Biochemist: The target is a VRR-NUC domain-containing protein from Burkholderia.

Target sequence: MTKRRAPSVPLEHDEQVAFIKWVRLQYPDLLVWANANGGKRAKRTAILLKLEGVLAGVLDMTVARARGIYHGMYIEMKRRKGGSVSDEQKSMIAALRKEGYHCVVAKGWEEAAQRLREYMELGEPIYGKADIQTV

Starting nanobody, numbered sequentially rather than by an antibody scheme: QVQLQESGGGLVQAGGSLRLSCAASGSTSDIYSMGWYRQAPGKQREFVAISKPGRLIYAGSVKGRFTISRDNAKNTVYLQMNSLEPEDTAVYYCNVEDLNRLYWGQGTQVTVSA

Predicted structure:
Amino acid sequence: MTKRRAPSVPLEHDEQVAFIKWVRLQYPDLLVWANANGGKRAKRTAILLKLEGVLAGVLDMTVARARGIYHGMYIEMKRRKGGSVSDEQKSMIAALRKEGYHCVVAKGWEEAAQRLREYMELGEPIYGKADIQTV
Amino acid sequence: QVQLQESGGGLVQAGGSLRLSCAASGSTSDIYSMGWYRQAPGKQREFVAISKPGRLIYAGSVKGRFTISRDNAKNTVYLQMNSLEPEDTAVYYCNVEDLNRLYWGQGTQVTVSA
Repeated sequence: MTKRRAPSVPLEHDEQVAFIKWVRLQYPDLLVWANANGGKRAKRTAILLKLEGVLAGVLDMTVARARGIYHGMYIEMKRRKGGSVSDEQKSMIAALRKEGYHCVVAKGWEEAAQRLREYMELGEPIYGKADIQTV
Repeated sequence: QVQLQESGGGLVQAGGSLRLSCAASGSTSDIYSMGWYRQAPGKQREFVAISKPGRLIYAGSVKGRFTISRDNAKNTVYLQMNSLEPEDTAVYYCNVEDLNRLYWGQGTQVTVSA
């Protein structure tokens, strides 16, 4: 069996796998999943995914736990170097924030882990105990 | 990277007022929300107020007494605290959300004497 040589900068996939493994150990009862998105696909496949409701720019992962003022958290995973945030991702982040979600872009799994710890430390959800003023 | 500087805390008698300020500097172009949490001795940090696009959100315990405002040109958030009660005594922390993370200030002490 031939082992694949790791690149000098881990691939985004490798970072996401490491992050998910860490989450399962650190927070075994926390519901976190990878979101389906367009990815590299044949044009005909991309059309079918759009008809099924896949949206461009959706972040890589969802954290299904309300904390503080937030209804949940979305995490976009990037490589430690060379990753960028697309215009579709920026637009999705703005929309999710308007709906009361916390969104982060993390460069590597260790940064993602730290951002999740920070989110989990915000305390119990406060909605229903808060006064919201539209301005 | 965002740096936060709080000011405006102090000692005040019950019924009095204070105005807190928090200025953000550094890489401020992606700041989304600015707000305040507080932590009293022996208690968990609790939400106070936050300003985000189109919305101001207040904890029920401060509704009608505290007013949050924001000067986007100065990247500064303010908390006007009126009708202060001894239960408002806490370290008040500025909180800022940008694209990458939440940032916290060093805290400023507010002490409300009976």

Structural biologist: Every structure and binding effect here is a model's prediction, with no measurement behind it.

Biochemist: I need a binder at least as good as the starting one. Is Glu97Gly + Asn100Glu + Leu102Ser, in CDR3, predicted to clear that bar?

Structural biologist: No, it falls far short, and has no reliable pose. In the starting model, binder Glu97 hydrogen-bonds to target Tyr70 and His102 and forms a salt bridge with target Arg97, none of which a glycine can replicate. Binder Leu102 rests against target His102 and Leu122, while Asn100 only grazes the surface. The blame can't be apportioned.

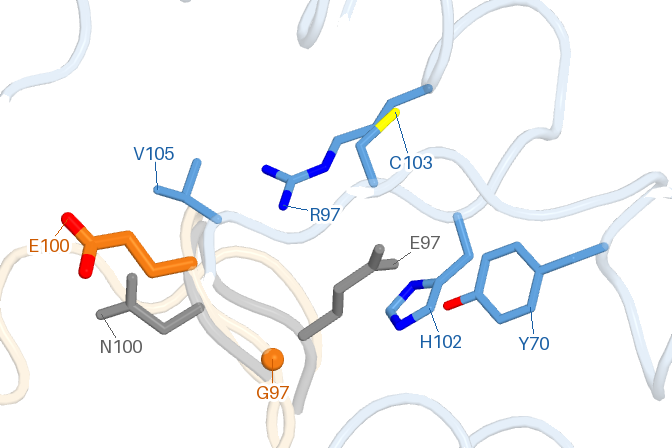
Binder Asn100Glu and Glu97Gly near target Tyr70, Arg97 and His102, with old side chains gray, new ones orange and target residues blue. Here and below, any dashes link polar atoms that lie close in one sampled model; the description keeps to bonds found in a majority of the models.

Biochemist: Could Leu102Ser alone cost the binder some grip?

Structural biologist: Yes, the predicted grip loosens and the pose becomes uncertain. Small, polar serine probably cannot cover target His102 and Leu122 as leucine does.

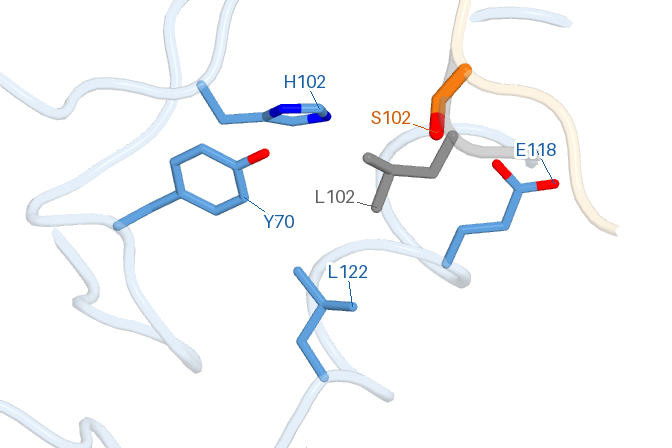
Binder Leu102Ser with target His102 and Leu122.

Biochemist: Is Asp30Leu + Arg55His + Leu56Ile + Tyr58Gly an improvement or a regression?

Structural biologist: A predicted regression, without a dependable pose. Binder Asp30 has no steady contact and Arg55 only faint ones, but in CDR2, Leu56 and Tyr58 pair backbone to backbone with target Gln133 and Asp131. A flexible glycine might unsettle that pairing, though nothing isolates it.

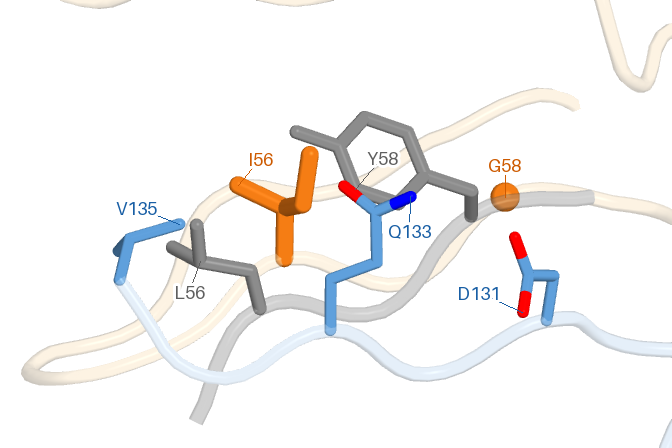
Binder Leu56Ile and Tyr58Gly with target Asp131, Gln133 and Val135.

Biochemist: Suppose someone swaps in Lys52Gln's bulkier cousin, giving Lys52Tyr + Arg55Gln + Ala59Tyr + Glu97Thr. An upgrade?

Structural biologist: No, a computed downgrade, with no clear placement. The mutated CDR2 residues only skim the target, so I suspect Glu97Thr, which removes the charge facing target Arg97. The new tyrosines could also be too bulky.

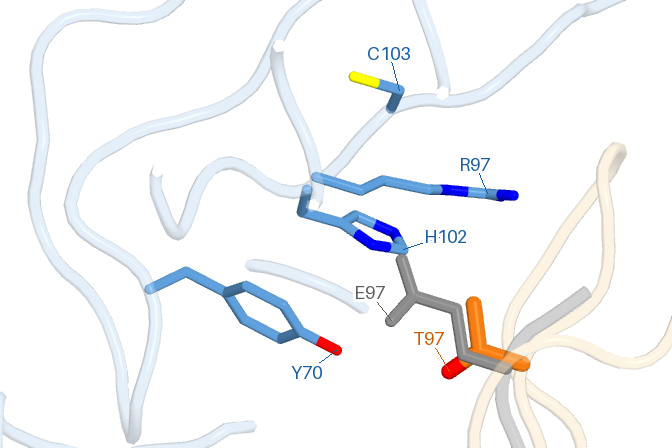
Binder Glu97Thr with target Tyr70, Arg97 and His102.

Biochemist: Does Glu97Trp at least match the incumbent?

Structural biologist: No, it is predicted to fall far short, and the model cannot settle on a pose. This isolates binder position 97. A large neutral ring apparently cannot replace a carboxylate that accepts hydrogen bonds and pairs with an arginine.

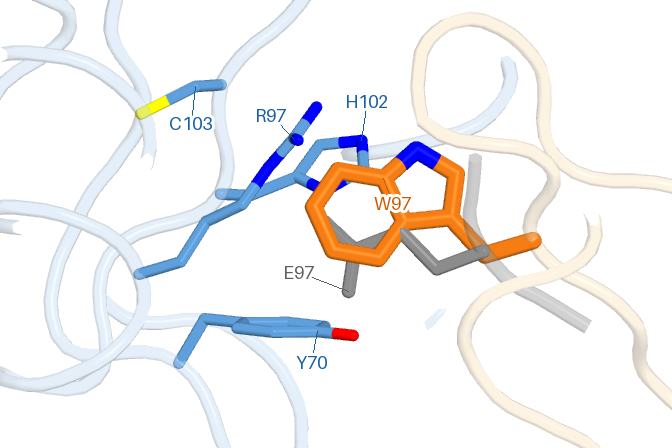
Binder Glu97Trp with target Tyr70, Arg97 and His102.

Biochemist: Could Tyr58Thr weaken the hold?

Structural biologist: No, the modelled hold tightens, and this becomes the incumbent. Threonine keeps the backbone bond to target Asp131 but gives up the ring's contact with Gln133, while binder framework Tyr37 picks up target Gly68. Threonine suits strands, which may help, but the contacts don't clearly explain the gain.

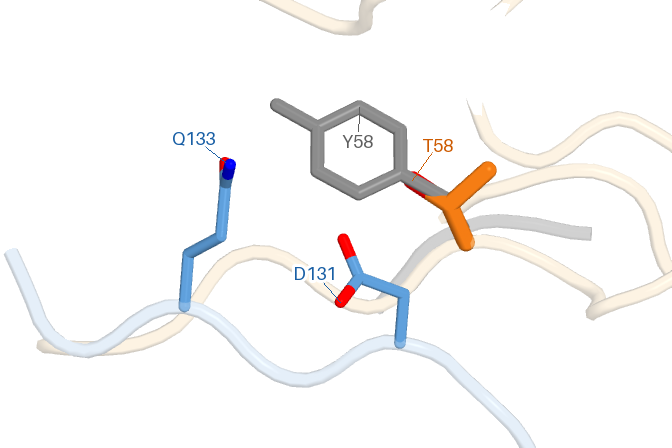
Binder Tyr58Thr with target Asp131 and Gln133.

Biochemist: Is Asn100Thr a step forward or back?

Structural biologist: Back, in the prediction. Like asparagine, threonine merely brushes target Val104, Val105 and Arg115. Binder Tyr37 loses its contact with target Gly68, but nothing local accounts for the drop.

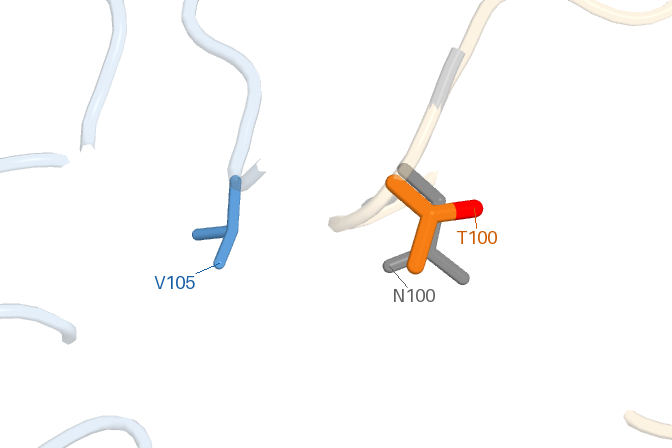
Binder Asn100Thr with target Val105.

Biochemist: Would Ser33Val + Gly54Phe + Leu56Ile + Leu102Tyr be an upgrade?

Structural biologist: No, a large predicted downgrade, with no trustworthy pose. In the incumbent, binder Ser33 hardly reaches target Tyr70, Gly54 and Leu56 bond to the target's terminal backbone, and Leu102 meets target His102 and Leu122. Aromatic rings at 54 or 102 might crowd those sites, but the effects are entangled.

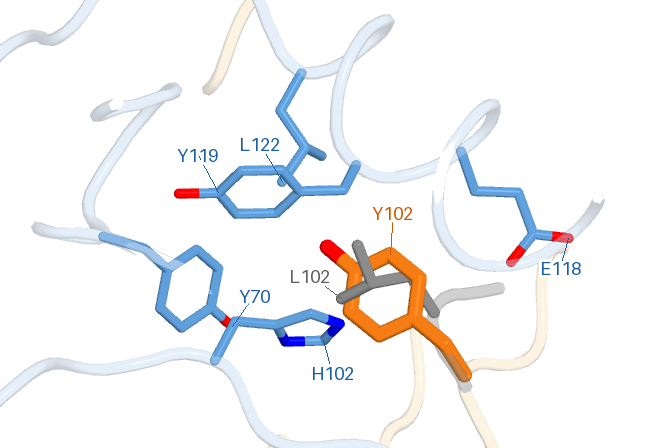
Binder Leu102Tyr with target Tyr70, His102 and Leu122.

Biochemist: Does Arg55Lys + Asn100Arg + Leu102Met meet the incumbent's standard?

Structural biologist: Yes, it is predicted to surpass it, and takes over. Binder Arg100 lies against target Val105, bonds to its backbone and forms a salt bridge with Glu111. Met102 keeps leucine's partners, and Lys55 remains marginal. Binder Leu99 gains target Lys90, Tyr37 loses Gly68, and Glu97 shifts its packing toward target Arg97. The new anchoring at 100 is a plausible cause, though not isolated.

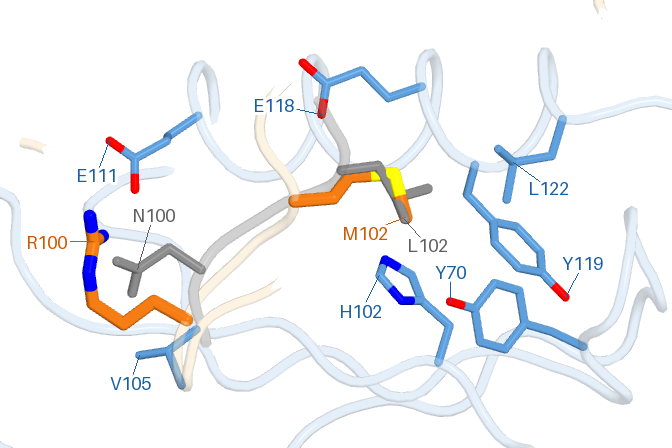
Binder Asn100Arg and Leu102Met with target His102, Val105, Glu111 and Leu122.

Biochemist: Could Lys52Gln + Lys55Arg + Thr58Tyr + Arg100Thr loosen the grip?

Structural biologist: No, the computed grip tightens, so this candidate is the new incumbent. The restored binder Arg55 now hydrogen-bonds to the backbone of target Arg97 and Lys98, at a helix end, and leans on Ile132. Tyr58 regains target Gln133 as Leu56 loses side-chain contact with it. Gln52 removes a positive charge near target Arg97. Thr100 forfeits the salt bridge but keeps the backbone bond to target Val105, which it lacked earlier, so its value seems to depend on the surrounding mutations.

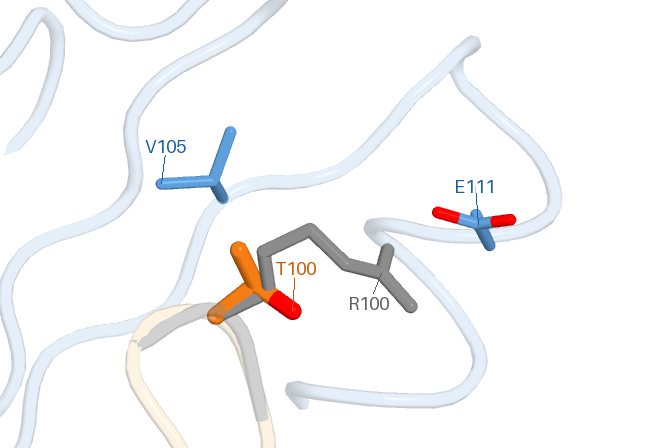
Binder Arg100Thr with target Val105 and Glu111.

Biochemist: Improvement or regression for Tyr32Asp + Gly54Pro + Tyr58Asn?

Structural biologist: A steep predicted regression, leaving the pose unresolved. The binder loses the CDR1 ring lying against target Arg97 and the ring against Gln133. Proline also lacks an amide hydrogen and restricts the backbone, which could disturb the pairing with target Val135.

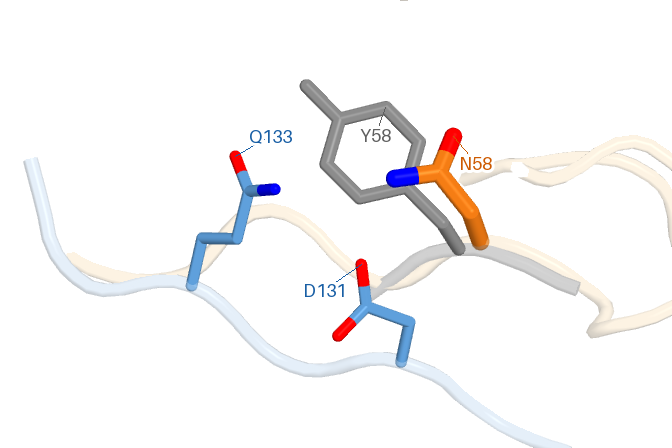
Binder Tyr58Asn with target Asp131 and Gln133.

Biochemist: Suppose we take Gly54Glu. Is that an upgrade?

Structural biologist: No, more of a wash in the model, so the incumbent stays. The backbone bond to target Val135 survives, and the added contact with target Lys98 brings no evident benefit. Glycine is apparently not essential here.

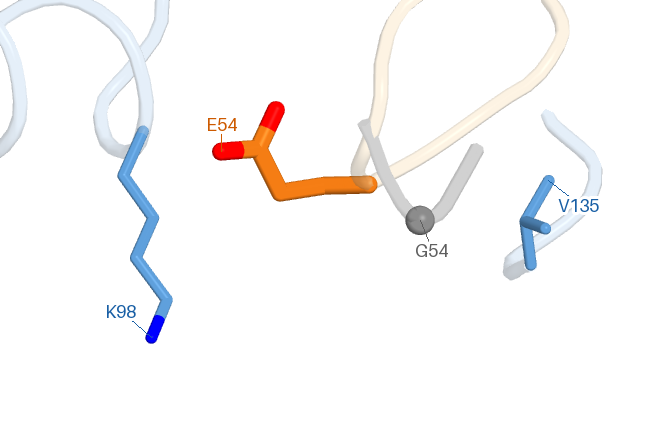
Binder Gly54Glu with target Lys98 and Val135.

Biochemist: Does Tyr32Trp + Arg55Tyr + Glu97Ser clear the bar?

Structural biologist: No, its predicted binding falls short. Binder Trp32 still meets target Arg97, but Tyr55 trades arginine's hydrogen bonds and Ile132 contact for a touch on target Thr134. Ser97 loses the salt bridge and hydrogen bonds, and only just reaches target Tyr70. Either polar loss could be responsible.

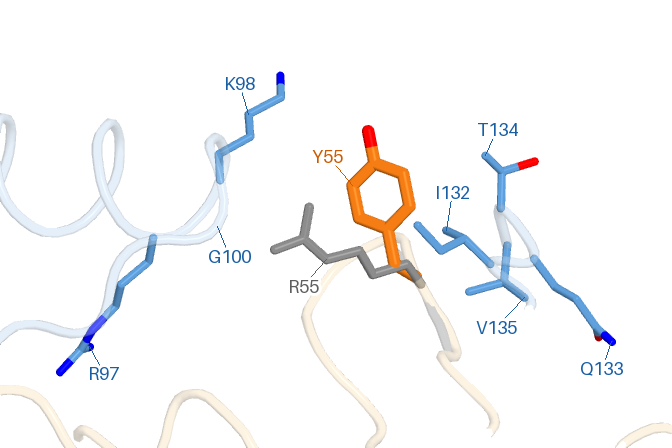
Binder Arg55Tyr with target Arg97, Lys98, Ile132 and Thr134.

Biochemist: Could Tyr32Glu cost some grip?

Structural biologist: Yes, a great deal in the prediction, even though glutamate keeps the contact with target Arg97 and adds a salt bridge. Binder Leu99 also loses target Val85. I infer that a broad aromatic face suits that arginine better than another acid, since binder Glu97 already pairs with it.

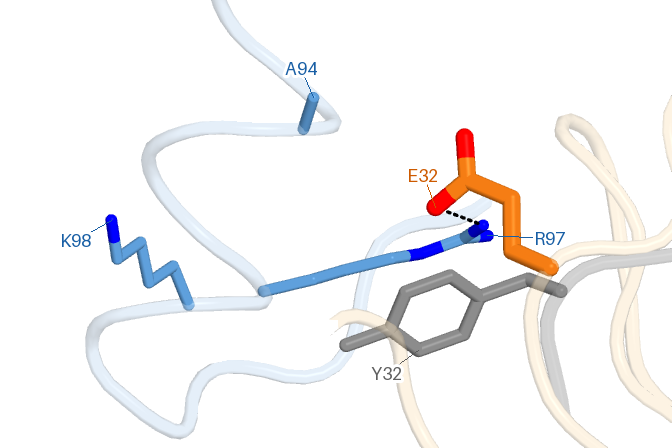
Binder Tyr32Glu with target Ala94, Arg97 and Lys98.

Biochemist: Is Tyr32His + Arg55Lys + Leu56Ile + Leu99Gly better or worse?

Structural biologist: Far worse, as computed. Binder His32 scarcely reaches target Arg97. Lys55 keeps target Ile132 but loses the hydrogen bonds, while Ile56 preserves leucine's contacts. Gly99 gives up the packing against target Val85, Lys90 and Ile93 and the hydrogen bond to Arg97. Several losses probably add up.

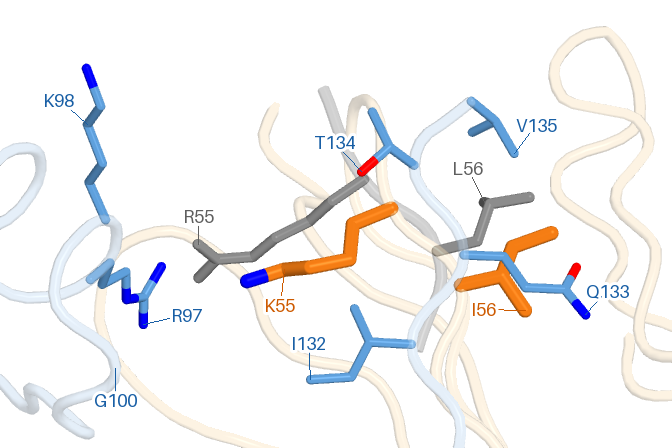
Binder Arg55Lys and Leu56Ile with target Arg97, Lys98, Ile132, Gln133 and Val135.

Biochemist: Would swapping in Tyr32His + Leu56Ile + Thr100Asp help?

Structural biologist: No, it is a large predicted downgrade. These binder positions keep their respective contacts with target Arg97, Gln133 and Val135, and Val105. Only binder Leu99's contact with target Val85 disappears, so the contacts don't explain a drop this size.

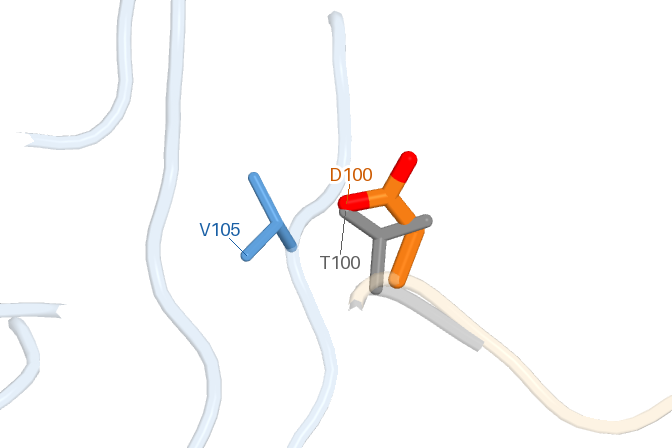
Binder Thr100Asp with target Val105.

Biochemist: Is Leu56Ile + Glu97Lys + Asp98Ser + Met102Phe at least as good as the incumbent?

Structural biologist: No, it is predicted to fall far below, with no credible pose. Binder Lys97 would put a positive charge opposite target Arg97, the likeliest problem. Binder Asp98, whose backbone bonds to that arginine, changes too, and a rigid ring replaces the flexible Met102 beside target Leu122.

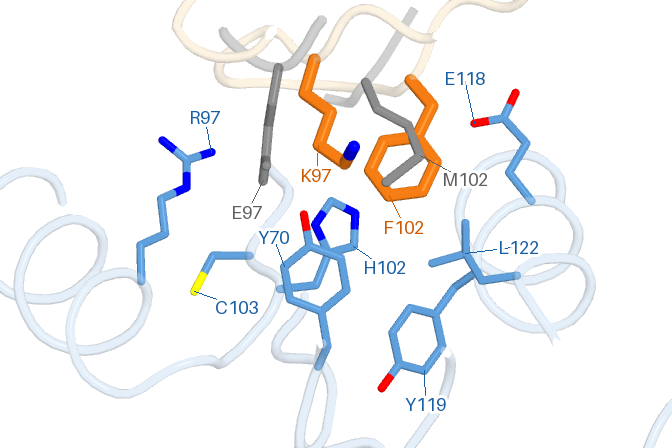
Binder Met102Phe and Glu97Lys with target Tyr70, Arg97, His102 and Leu122.

Biochemist: Which candidate comes out best overall?

Structural biologist: The one from Lys52Gln + Lys55Arg + Thr58Tyr + Arg100Thr. Its net changes from the start are Lys52Gln + Asn100Thr + Leu102Met, and it is predicted to bind far better, with a confidently modelled interface.

Final sequence: QVQLQESGGGLVQAGGSLRLSCAASGSTSDIYSMGWYRQAPGKQREFVAISQPGRLIYAGSVKGRFTISRDNAKNTVYLQMNSLEPEDTAVYYCNVEDLTRMYWGQGTQVTVSA

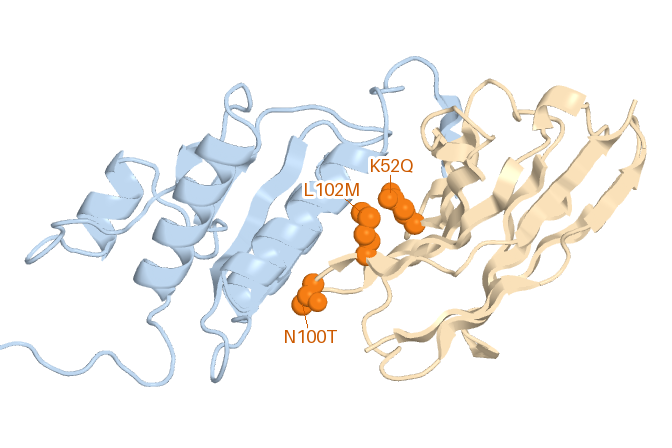
The final complex, with the target pale blue, the binder pale orange and side chains that differ from the start as orange spheres.

Biochemist: So what does this target want from a binder?

Structural biologist: Around target Arg97, the predictions favor glutamate at binder 97, which also reaches target Tyr70 and His102, and tyrosine at binder 32. They favor hydrophobic side chains nearby: leucine at 99 against target Ile93, and methionine or leucine at 102 against target Leu122. Binder 100 does best when its backbone pairs with target Val105, as threonine and arginine can, though that bond alone is no guarantee.

In CDR2, they favor backbone pairing from binder 54, 56, 58 and 60 along the target's terminal stretch, with arginine at 55 reaching the helix end. Position 54 tolerates glutamate, and 58 takes tyrosine or threonine. Binder framework Tyr37, Phe47 and Trp104 cover target Leu122, Ile69 and Ile126, while binder Lys63 and Arg101 pair with target Asp131 and Glu118, though none of these is probed by mutation.

The predictions argue against replacing binder Glu97, putting an acid at 32 or putting serine at 102. Leu56Ile appears only in losing combinations, so it is suspect, but its own effect is unknown.